# Side-chain replacements in a minibinder against a transglycosylase SLT domain-containing protein

The target is a transglycosylase SLT domain-containing protein from Verrucomicrobiota.

Target sequence: MRAVAVEHHLDPMLVKAVVWRESRFDARKYGIRGERGLMQVSEKAATEWARENKIAPWRVEQLFDPKTNLEAGSWYLHRALEHWGHQVDPLPFALAEYNAGASRAQRWSGGNGIADIPAEKFLQNIDFPATRKYIDSIIDRHKFYQRRGRM

Starting binder sequence: SEDEAALEEFRENIAASKASAKWLVEEGDVSEEEAREIVEHNKKRHARKLRREYAERHGLPVGPEDAEDEDDQ

Predicted structure:
């Protein structure tokens, strides 16, 4: 987990918080919309990851492998963070994109997604209570892991 | 049968959860205590799913202890 997070330019404690929230560390978790494994990666996101990184042969069942899931999930999370890198605090925006998709995150950012807005205002714009709770719980868990240090 | 296949899948999922938790300990990502809590939590979740699906296949009511919770979403 740590090595994969570092390879993808992510704070390992952030990746740990996402895994906790998405799967409670269950590599076999199957989400109600077909999300798979530790980071609850969708087949669509994993297919894009495999194509962009020239991973073949590819089968969606490989997402139940812990390392493969972390690779695909970390790749997608990093891309979301880069997409929102123009914001002072990209993390709430990237987590919204990870959970609810880029179109919804753009809408909640106040129009075309280019304007710099406070993360608090962005969170207030979220009309999916589950997505707002998702973001808050990961941010709180991330801070918790950072205070304890790496386990 | 579908019941036998479901039980075998449950056993495989428990074994995979234990192996994954062991791997996380070996990598230094979680403590041994965290790993035990992870395995127990996920065993309960898989058991609820197994019982829920059995009830649905056999036209039985799903008990409140077997209903989906936040961790199943």
């Amino acid at each position: 987990m740590r090595a994969v997070a570092v390879e993808h330019h992510l704070d390992p404690m952030l990746v740990k918080a996402v895994v906790w929230r998405e799967s409670r560390f269950d590599a076999r978790k199957y989400g109600i919309r077909g999300e798979r494994g530790l980071m609850q990666v969708s087949e669509k996101a994993a297919t894009e990851w495999a194509r962009e990184n020239k991973i073949a042969p590819w089968r969606v069942e490989q997402l139940f492998d812990p390392k493969t899931n972390l690779e695909a999930g970390s790749w997608y999370l990093h891309r979301a963070l880069e997409h929102w890198g123009h914001q002072v605090d990209p993390l709430p925006f990237a987590l919204a994109e990870y959970n609810a998709g880029a179109s919804r995150a753009q809408r909640w950012s106040g129009g075309n997604g280019i304007a710099d807005i406070p993360a608090e205002k962005f969170l207030q714009n979220i009309d999916f209570p589950a997505t707002r709770k998702y973001i808050d719980s990961i941010i709180d868990r991330h801070k918790f892991y950072q205070r304890r240090g790496r386990m | 049968s579908e019941d036998e296949a479901a039980l075998e899948e449950f056993r495989e999922n428990i074994a995979a959860s234990k192996a994954s938790a062991k791997w996380l300990v070996e990598e230094g990502d979680v403590s041994e205590e965290e790993a035990r809590e992870i395995v127990e939590h996920n065993k309960k979740r898989h058991a609820r799913k197994l019982r829920r699906e059995y009830a649905e296949r056999h036209g039985l009511p799903v008990g409140p202890e077997d209903a989906e919770d936040e961790d199943d979403q």

All structures and all effects on binding described here are computed predictions, not measurements.

## The second helix and its neighbouring loop

Swapping p.Gly28Val/p.Ile38Trp/p.Arg45Asn into the starting binder, the current lead, is predicted to make it a far weaker binder. In the lead, loop residue Gly28 only grazes target Met151, while on the second helix Ile38 rests against target Phe25, and Arg45 forms a salt bridge with target Asp26 and lies against target Lys29. The variant has no reliable bound arrangement. Added bulk and lost charge are both plausible causes, but the replacements cannot be separated.

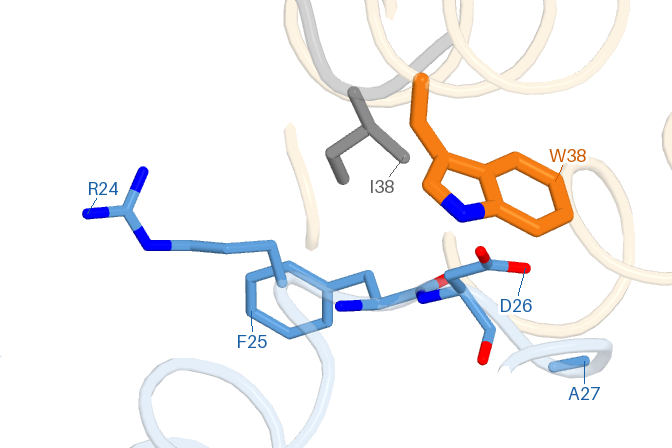
The p.Ile38Trp replacement near target Arg24, Phe25, Asp26 and Ala27, with the old side chain gray, the new one orange and target residues blue. Dashes in these pictures mark polar contacts in a single prediction; the text goes by what most predictions agree on, which may be fewer bonds.

Introducing p.Ile38Met alone lowers predicted binding. Methionine is also hydrophobic, yet the complex can no longer be modelled with confidence. Its flexible, unbranched chain may fit against target Phe25 less well than the compact isoleucine.

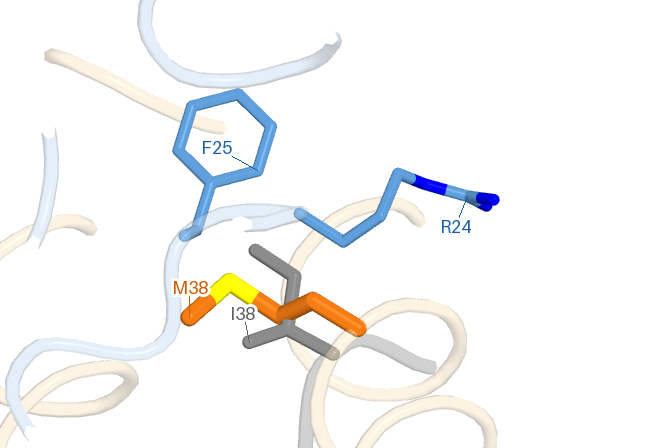
The p.Ile38Met replacement beside target Arg24 and Phe25.

The p.Ser31Ala variant roughly matches the current lead in predicted binding and is not adopted. Neither side chain at this loop position holds a lasting contact with the target, so the hydroxyl appears dispensable.

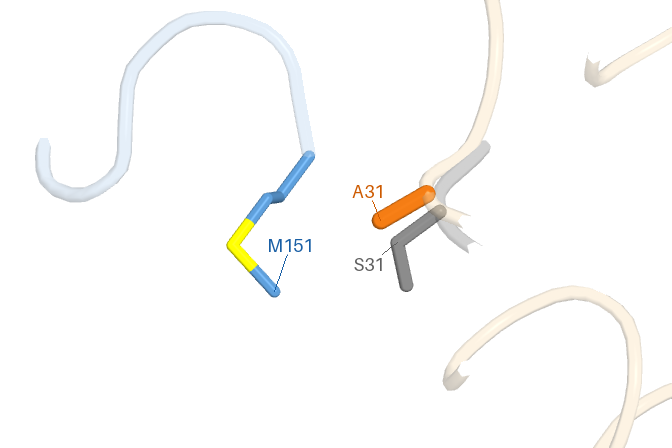
The p.Ser31Ala replacement with target Met151.

## Positions across both helices

Set against the current lead, p.Trp23Ile is computed to bind less well. Trp23, on the first helix, covers target Pro66 and Leu70, whereas the variant finds no dependable placement. The broad indole probably spans a nonpolar patch that isoleucine is too small to cover.

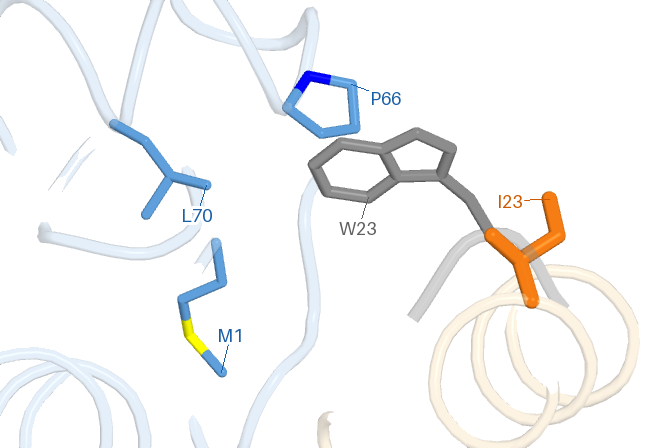
The p.Trp23Ile replacement with target Met1, Pro66 and Leu70.

For p.Asn42Glu, the prediction is much poorer binding. On the second helix, Asn42 hydrogen-bonds to the backbone of target Arg24 and sits against target Asp26. With glutamate, the binding mode becomes uncertain. A carboxylate cannot donate a hydrogen bond as the amide can, and it is likely to be repelled by the nearby aspartate.

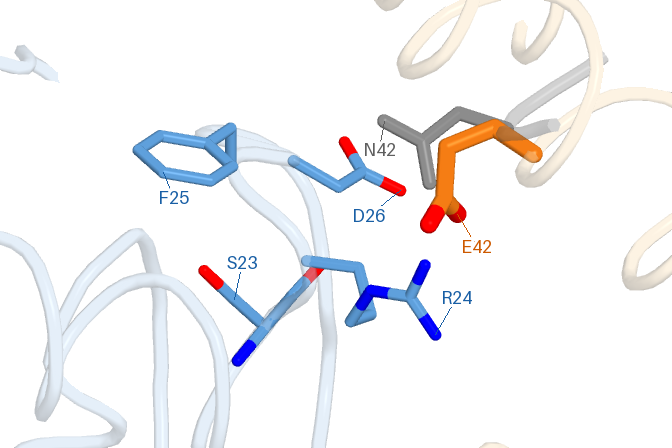
The p.Asn42Glu replacement with target Ser23, Arg24, Phe25 and Asp26.

Swapping in p.Lys44Ala is expected to give a stronger binder, and this variant becomes the current lead. Neither residue makes a persistent contact with the target, so the contacts do not explain the gain. Alanine may stabilise the second helix, or removing a positive charge may help beside a target surface rich in arginine and lysine.

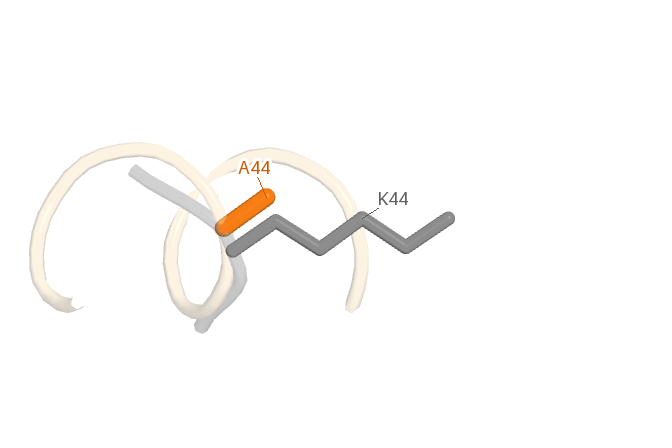
The p.Lys44Ala replacement, with no target residue near enough to be drawn.

## The acidic tail and the helix-to-loop region

Introducing p.Asp72Glu leaves predicted binding essentially intact, and the lead keeps Asp72. Both acids, in the binder's C-terminal tail, merely brush target Lys29. The extra methylene preserves the charge and adds no new interaction.

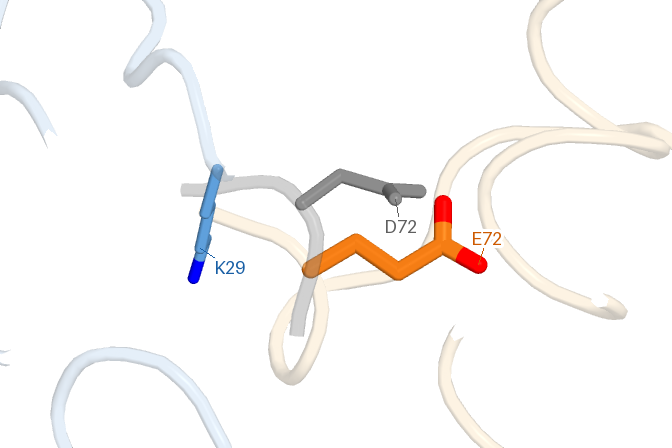
The p.Asp72Glu replacement beside target Lys29.

The p.Leu24Ala variant underperforms the current lead in modelled binding. Leu24, on the first helix, meets target Phe25, which alanine is too short to reach. The binder's Asn13 also loses its hydrogen bond and packing with target Arg28, and its Trp23 loses contact with target Lys67. This suggests that the leucine helps seat the whole helix.

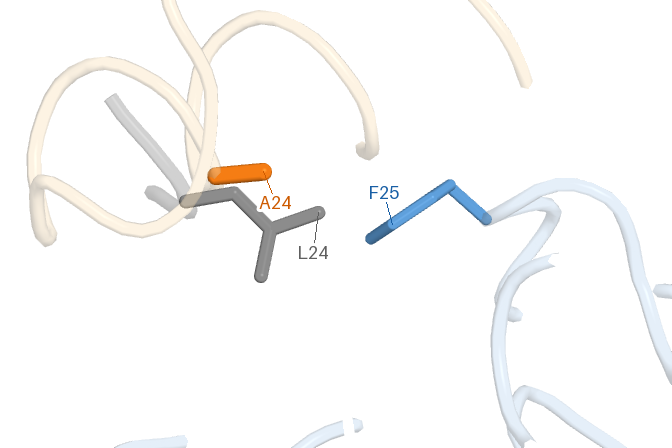
The p.Leu24Ala replacement beside target Phe25.

Compared with the current lead, p.Asp29Phe/p.Ser31Ile/p.Glu32Pro is predicted to bind better, and all three replacements are carried forward. In the loop, Phe29 gives up the aspartate's hydrogen bonds to the backbone of target Met1 and Arg2, but retains packing on Met1 and a backbone hydrogen bond to target Lys16. Positions 31 and 32 have no stable target contact before or after. Elsewhere, binder Asn42 loses its bond to the target Arg24 backbone, and binder Arg45 its packing on target Asp26.

These contact changes do not account for the improvement. Proline may suit the start of the second helix, but no single replacement can be credited.

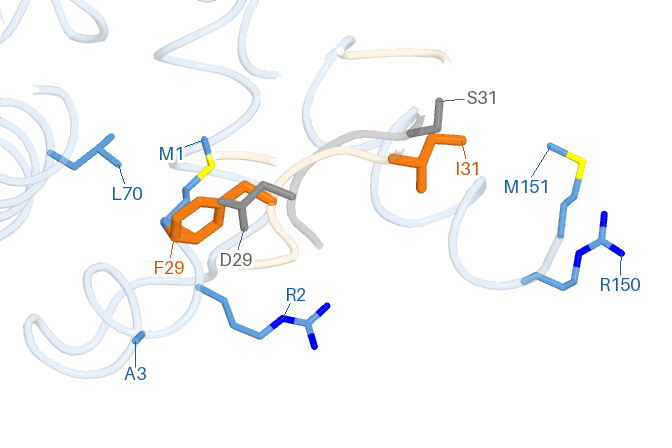
The p.Asp29Phe/p.Ser31Ile replacements with target Met1, Arg2, Ala3, Leu70, Arg150 and Met151.

For p.Asn13Leu/p.Phe29Met/p.Glu34Gln, the computed result is weaker binding. On the first helix, Leu13 still lies against target Arg28 but cannot form the asparagine's hydrogen bond. Met29 keeps the backbone bond to target Lys16 and shifts its packing from target Met1 to Lys16 and Leu70. On the second helix, Gln34 only skims target Lys16 and Arg150, where Glu34 forms salt bridges with Lys16 and Arg148. The lost polar interactions are a likely cause, although their individual shares are unknown.

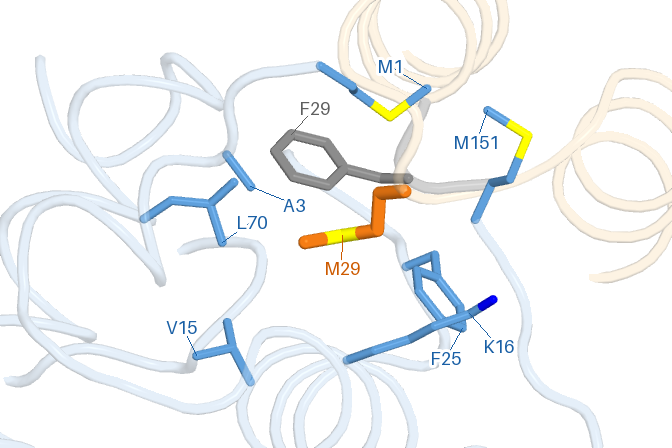
The p.Phe29Met replacement with target Met1, Ala3, Val15, Lys16, Phe25, Leu70 and Met151.

## Around target Arg24 and Phe25

Swapping in p.Ile38Thr/p.Asp71Asn is predicted to leave a much weaker binder. The lead places Ile38 against target Phe25 and pairs tail residue Asp71 with target Arg24, while the variant yields no trustworthy complex. Threonine puts a smaller, polar side chain at a hydrophobic contact, and asparagine removes the charge needed for a salt bridge. Either could contribute.

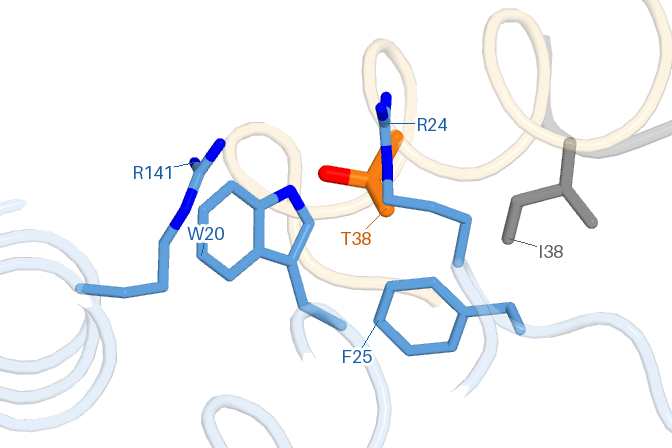
The p.Ile38Thr replacement, laid onto the earlier design's pose, with target Trp20, Arg24, Phe25 and Arg141.

Introducing p.Leu24Phe/p.Ile38Val/p.Arg45Lys sharply lowers expected binding. In the current lead, Leu24 lightly touches target Met1 and Phe25, Ile38 rests on Phe25, and Arg45 engages target Asp26 and Lys29. The variant cannot be placed with any certainty. Each replacement preserves hydrophobicity or charge, so shape and hydrogen-bond geometry probably matter too, though the responsible position is not isolated.

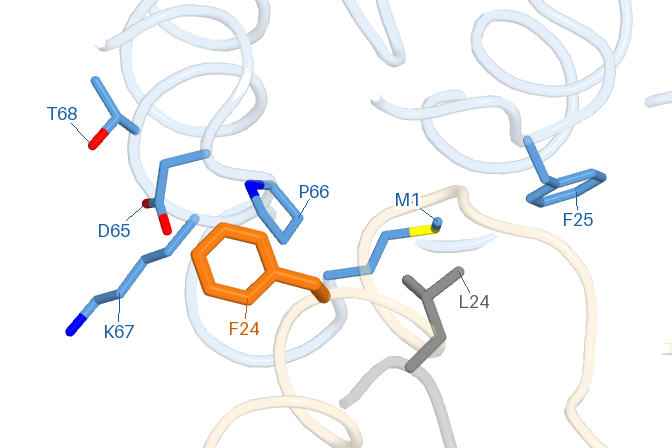
The p.Leu24Phe replacement, laid onto the earlier design's pose, with target Met1, Phe25, Asp65, Pro66, Lys67 and Thr68.

The p.Glu70Leu/p.Asp71Thr variant stands about level with the current lead in predicted binding and is not retained. The tail loses salt bridges from Glu70 to target Lys133 and from Asp71 to target Arg24. Leu70 just reaches target Arg21, and Thr71 makes no lasting contact. These bridges thus seem to contribute little, perhaps because the tail is mobile and exposed to solvent. By inference, Thr38 is the likelier cause of the decline in p.Ile38Thr/p.Asp71Asn.

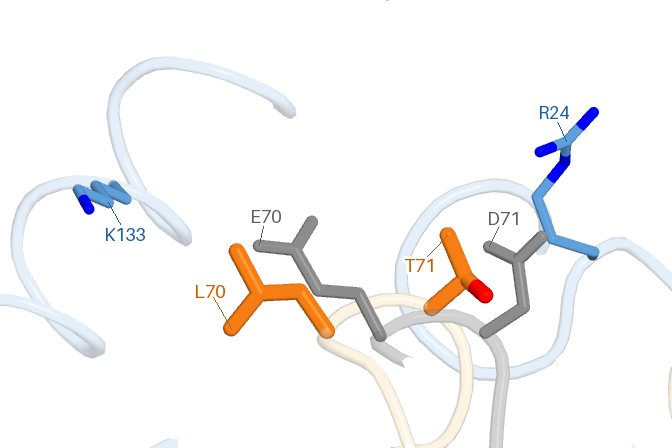
The p.Glu70Leu/p.Asp71Thr replacements with target Arg24 and Lys133.

Assessed against the current lead, p.Ile38Leu is predicted to bind less well. Leucine still meets target Phe25, and binder Arg45 even regains packing on target Asp26, so the contacts offer no clear explanation. Since the two side chains are isomers, the difference may lie in how closely isoleucine's shape complements the site.

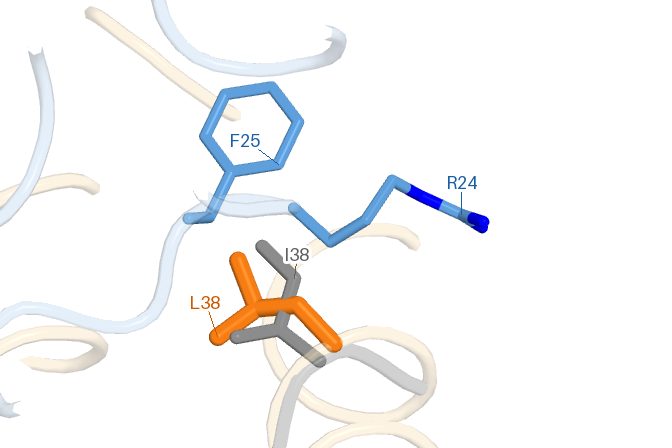
The p.Ile38Leu replacement beside target Arg24 and Phe25.

## The first helix and the connecting loop

For p.Ala16Phe, modelled binding is about equivalent, and the lead is unchanged. Ala16 lies against target Arg28. The phenyl ring keeps this contact and adds target Ala27, while binder Phe29 loses its packing on target Met1. The position evidently has room for bulk, but filling it brings no net advantage.

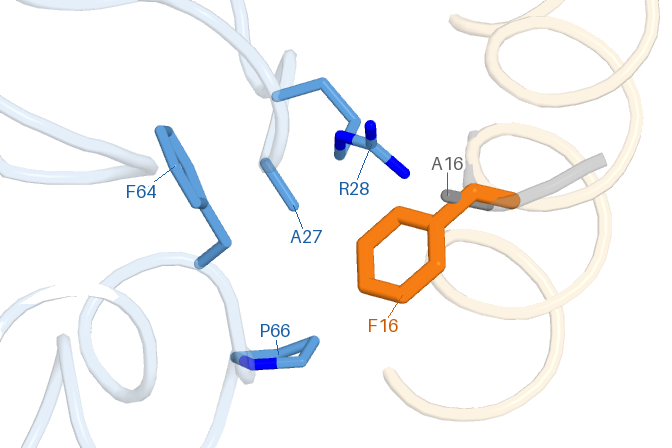
The p.Ala16Phe replacement with target Ala27, Arg28, Phe64 and Pro66.

Swapping in p.Ser20Ala gives a stronger predicted binder, which becomes the current lead. Ser20 makes only glancing contact with target Ala27, Leu38 and Pro66, whereas alanine settles against Pro66. Binder Asn42 also gains a hydrogen bond to the backbone of target Phe25. A methyl group probably suits these nonpolar surroundings better than a hydroxyl, and alanine also favors helix formation.

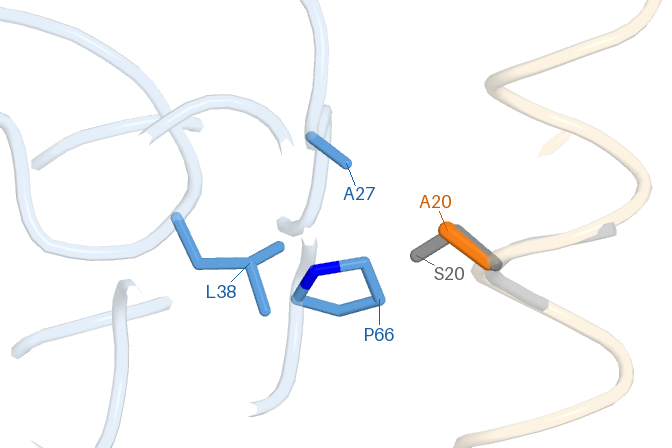
The p.Ser20Ala replacement with target Ala27, Leu38 and Pro66.

Introducing p.Arg11Glu/p.Phe29Asp raises predicted binding, and both replacements are kept. Position 11, on the first helix, has no sustained target contact with either residue. In the preceding lead, Phe29 lies against target Met1, Val15, Lys16, Val19 and Phe25. The restored aspartate keeps the Met1 packing and the backbone bond to Lys16, and recovers hydrogen bonds to the backbone of target Met1 and Arg2.

Elsewhere in the binder, Ile31 now packs against target Arg150 and Glu34 gains a salt bridge to it. Val30 loses contact with target Phe25, and the Asn42 hydrogen bond moves from the Phe25 backbone back to that of target Arg24. Both replacements make the binder more negative, which may suit this basic surface, but their effects are not separated. The result also leaves open whether Phe29 contributed to the earlier gain.

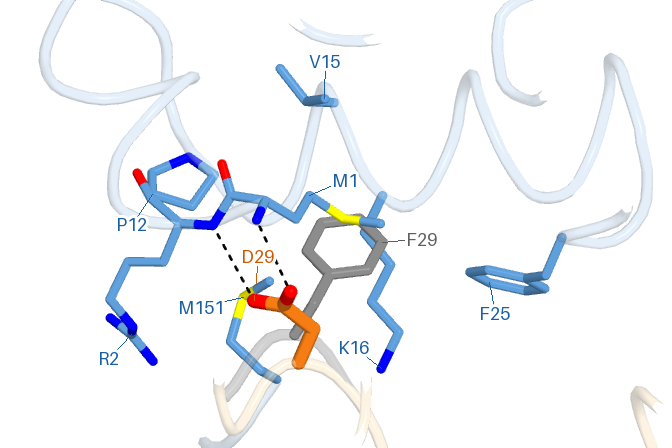
The p.Phe29Asp replacement with target Met1, Arg2, Pro12, Val15, Lys16, Phe25 and Met151.

## The resulting interface

This last variant is the best overall, with a confidently modelled interface and far better predicted binding than the starting design. It carries p.Arg11Glu/p.Ser20Ala/p.Ser31Ile/p.Glu32Pro/p.Lys44Ala, with position 29 back at its original aspartate.

Final binder sequence: SEDEAALEEFEENIAASKAAAKWLVEEGDVIPEEAREIVEHNKARHARKLRREYAERHGLPVGPEDAEDEDDQ

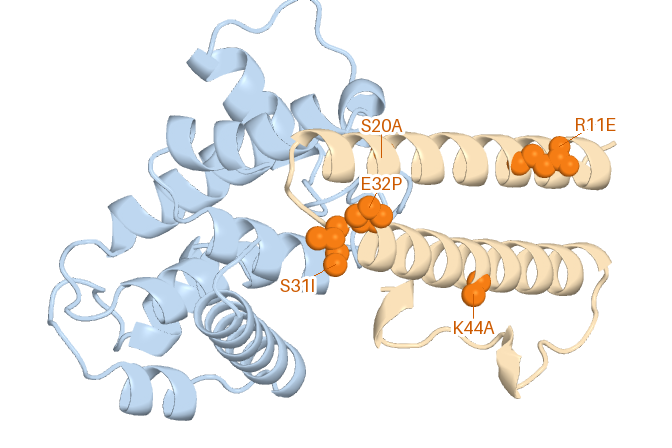
The whole final complex, with the target pale blue, the binder pale orange and side chains that differ from the start as orange spheres.

The predictions favor a closely fitted hydrophobic centre. Binder Ile38 and Leu24 meet target Phe25, the large aromatic Trp23 covers target Pro66, Lys67 and Leu70, and the small, nonpolar Ala20 sits against Pro66. Every variant that replaces Ile38 fares worse, including those carrying leucine or methionine alone.

Around this centre, the models favor polar side chains matched to their partners. The neutral amide of binder Asn42 bonds to the target Arg24 backbone, while binder Arg45 and His46 engage target Asp26. Binder Asn13 hydrogen-bonds to target Arg28, and the acidic Glu34 pairs with target Lys16, Arg148 and Arg150. Support for Asn13, Glu34 and Arg45 comes only from combined replacements, and His46 is untested. Position 29 accommodates aspartate or phenylalanine, with aspartate in the best design.

The changes that the predictions disfavor are reshaping Ile38, shrinking Trp23 or Leu24, and placing an acid at position 42 beside target Asp26. They allow more freedom at position 16 and in the tail, and they favor alanine over lysine at position 44, away from direct contact with the target.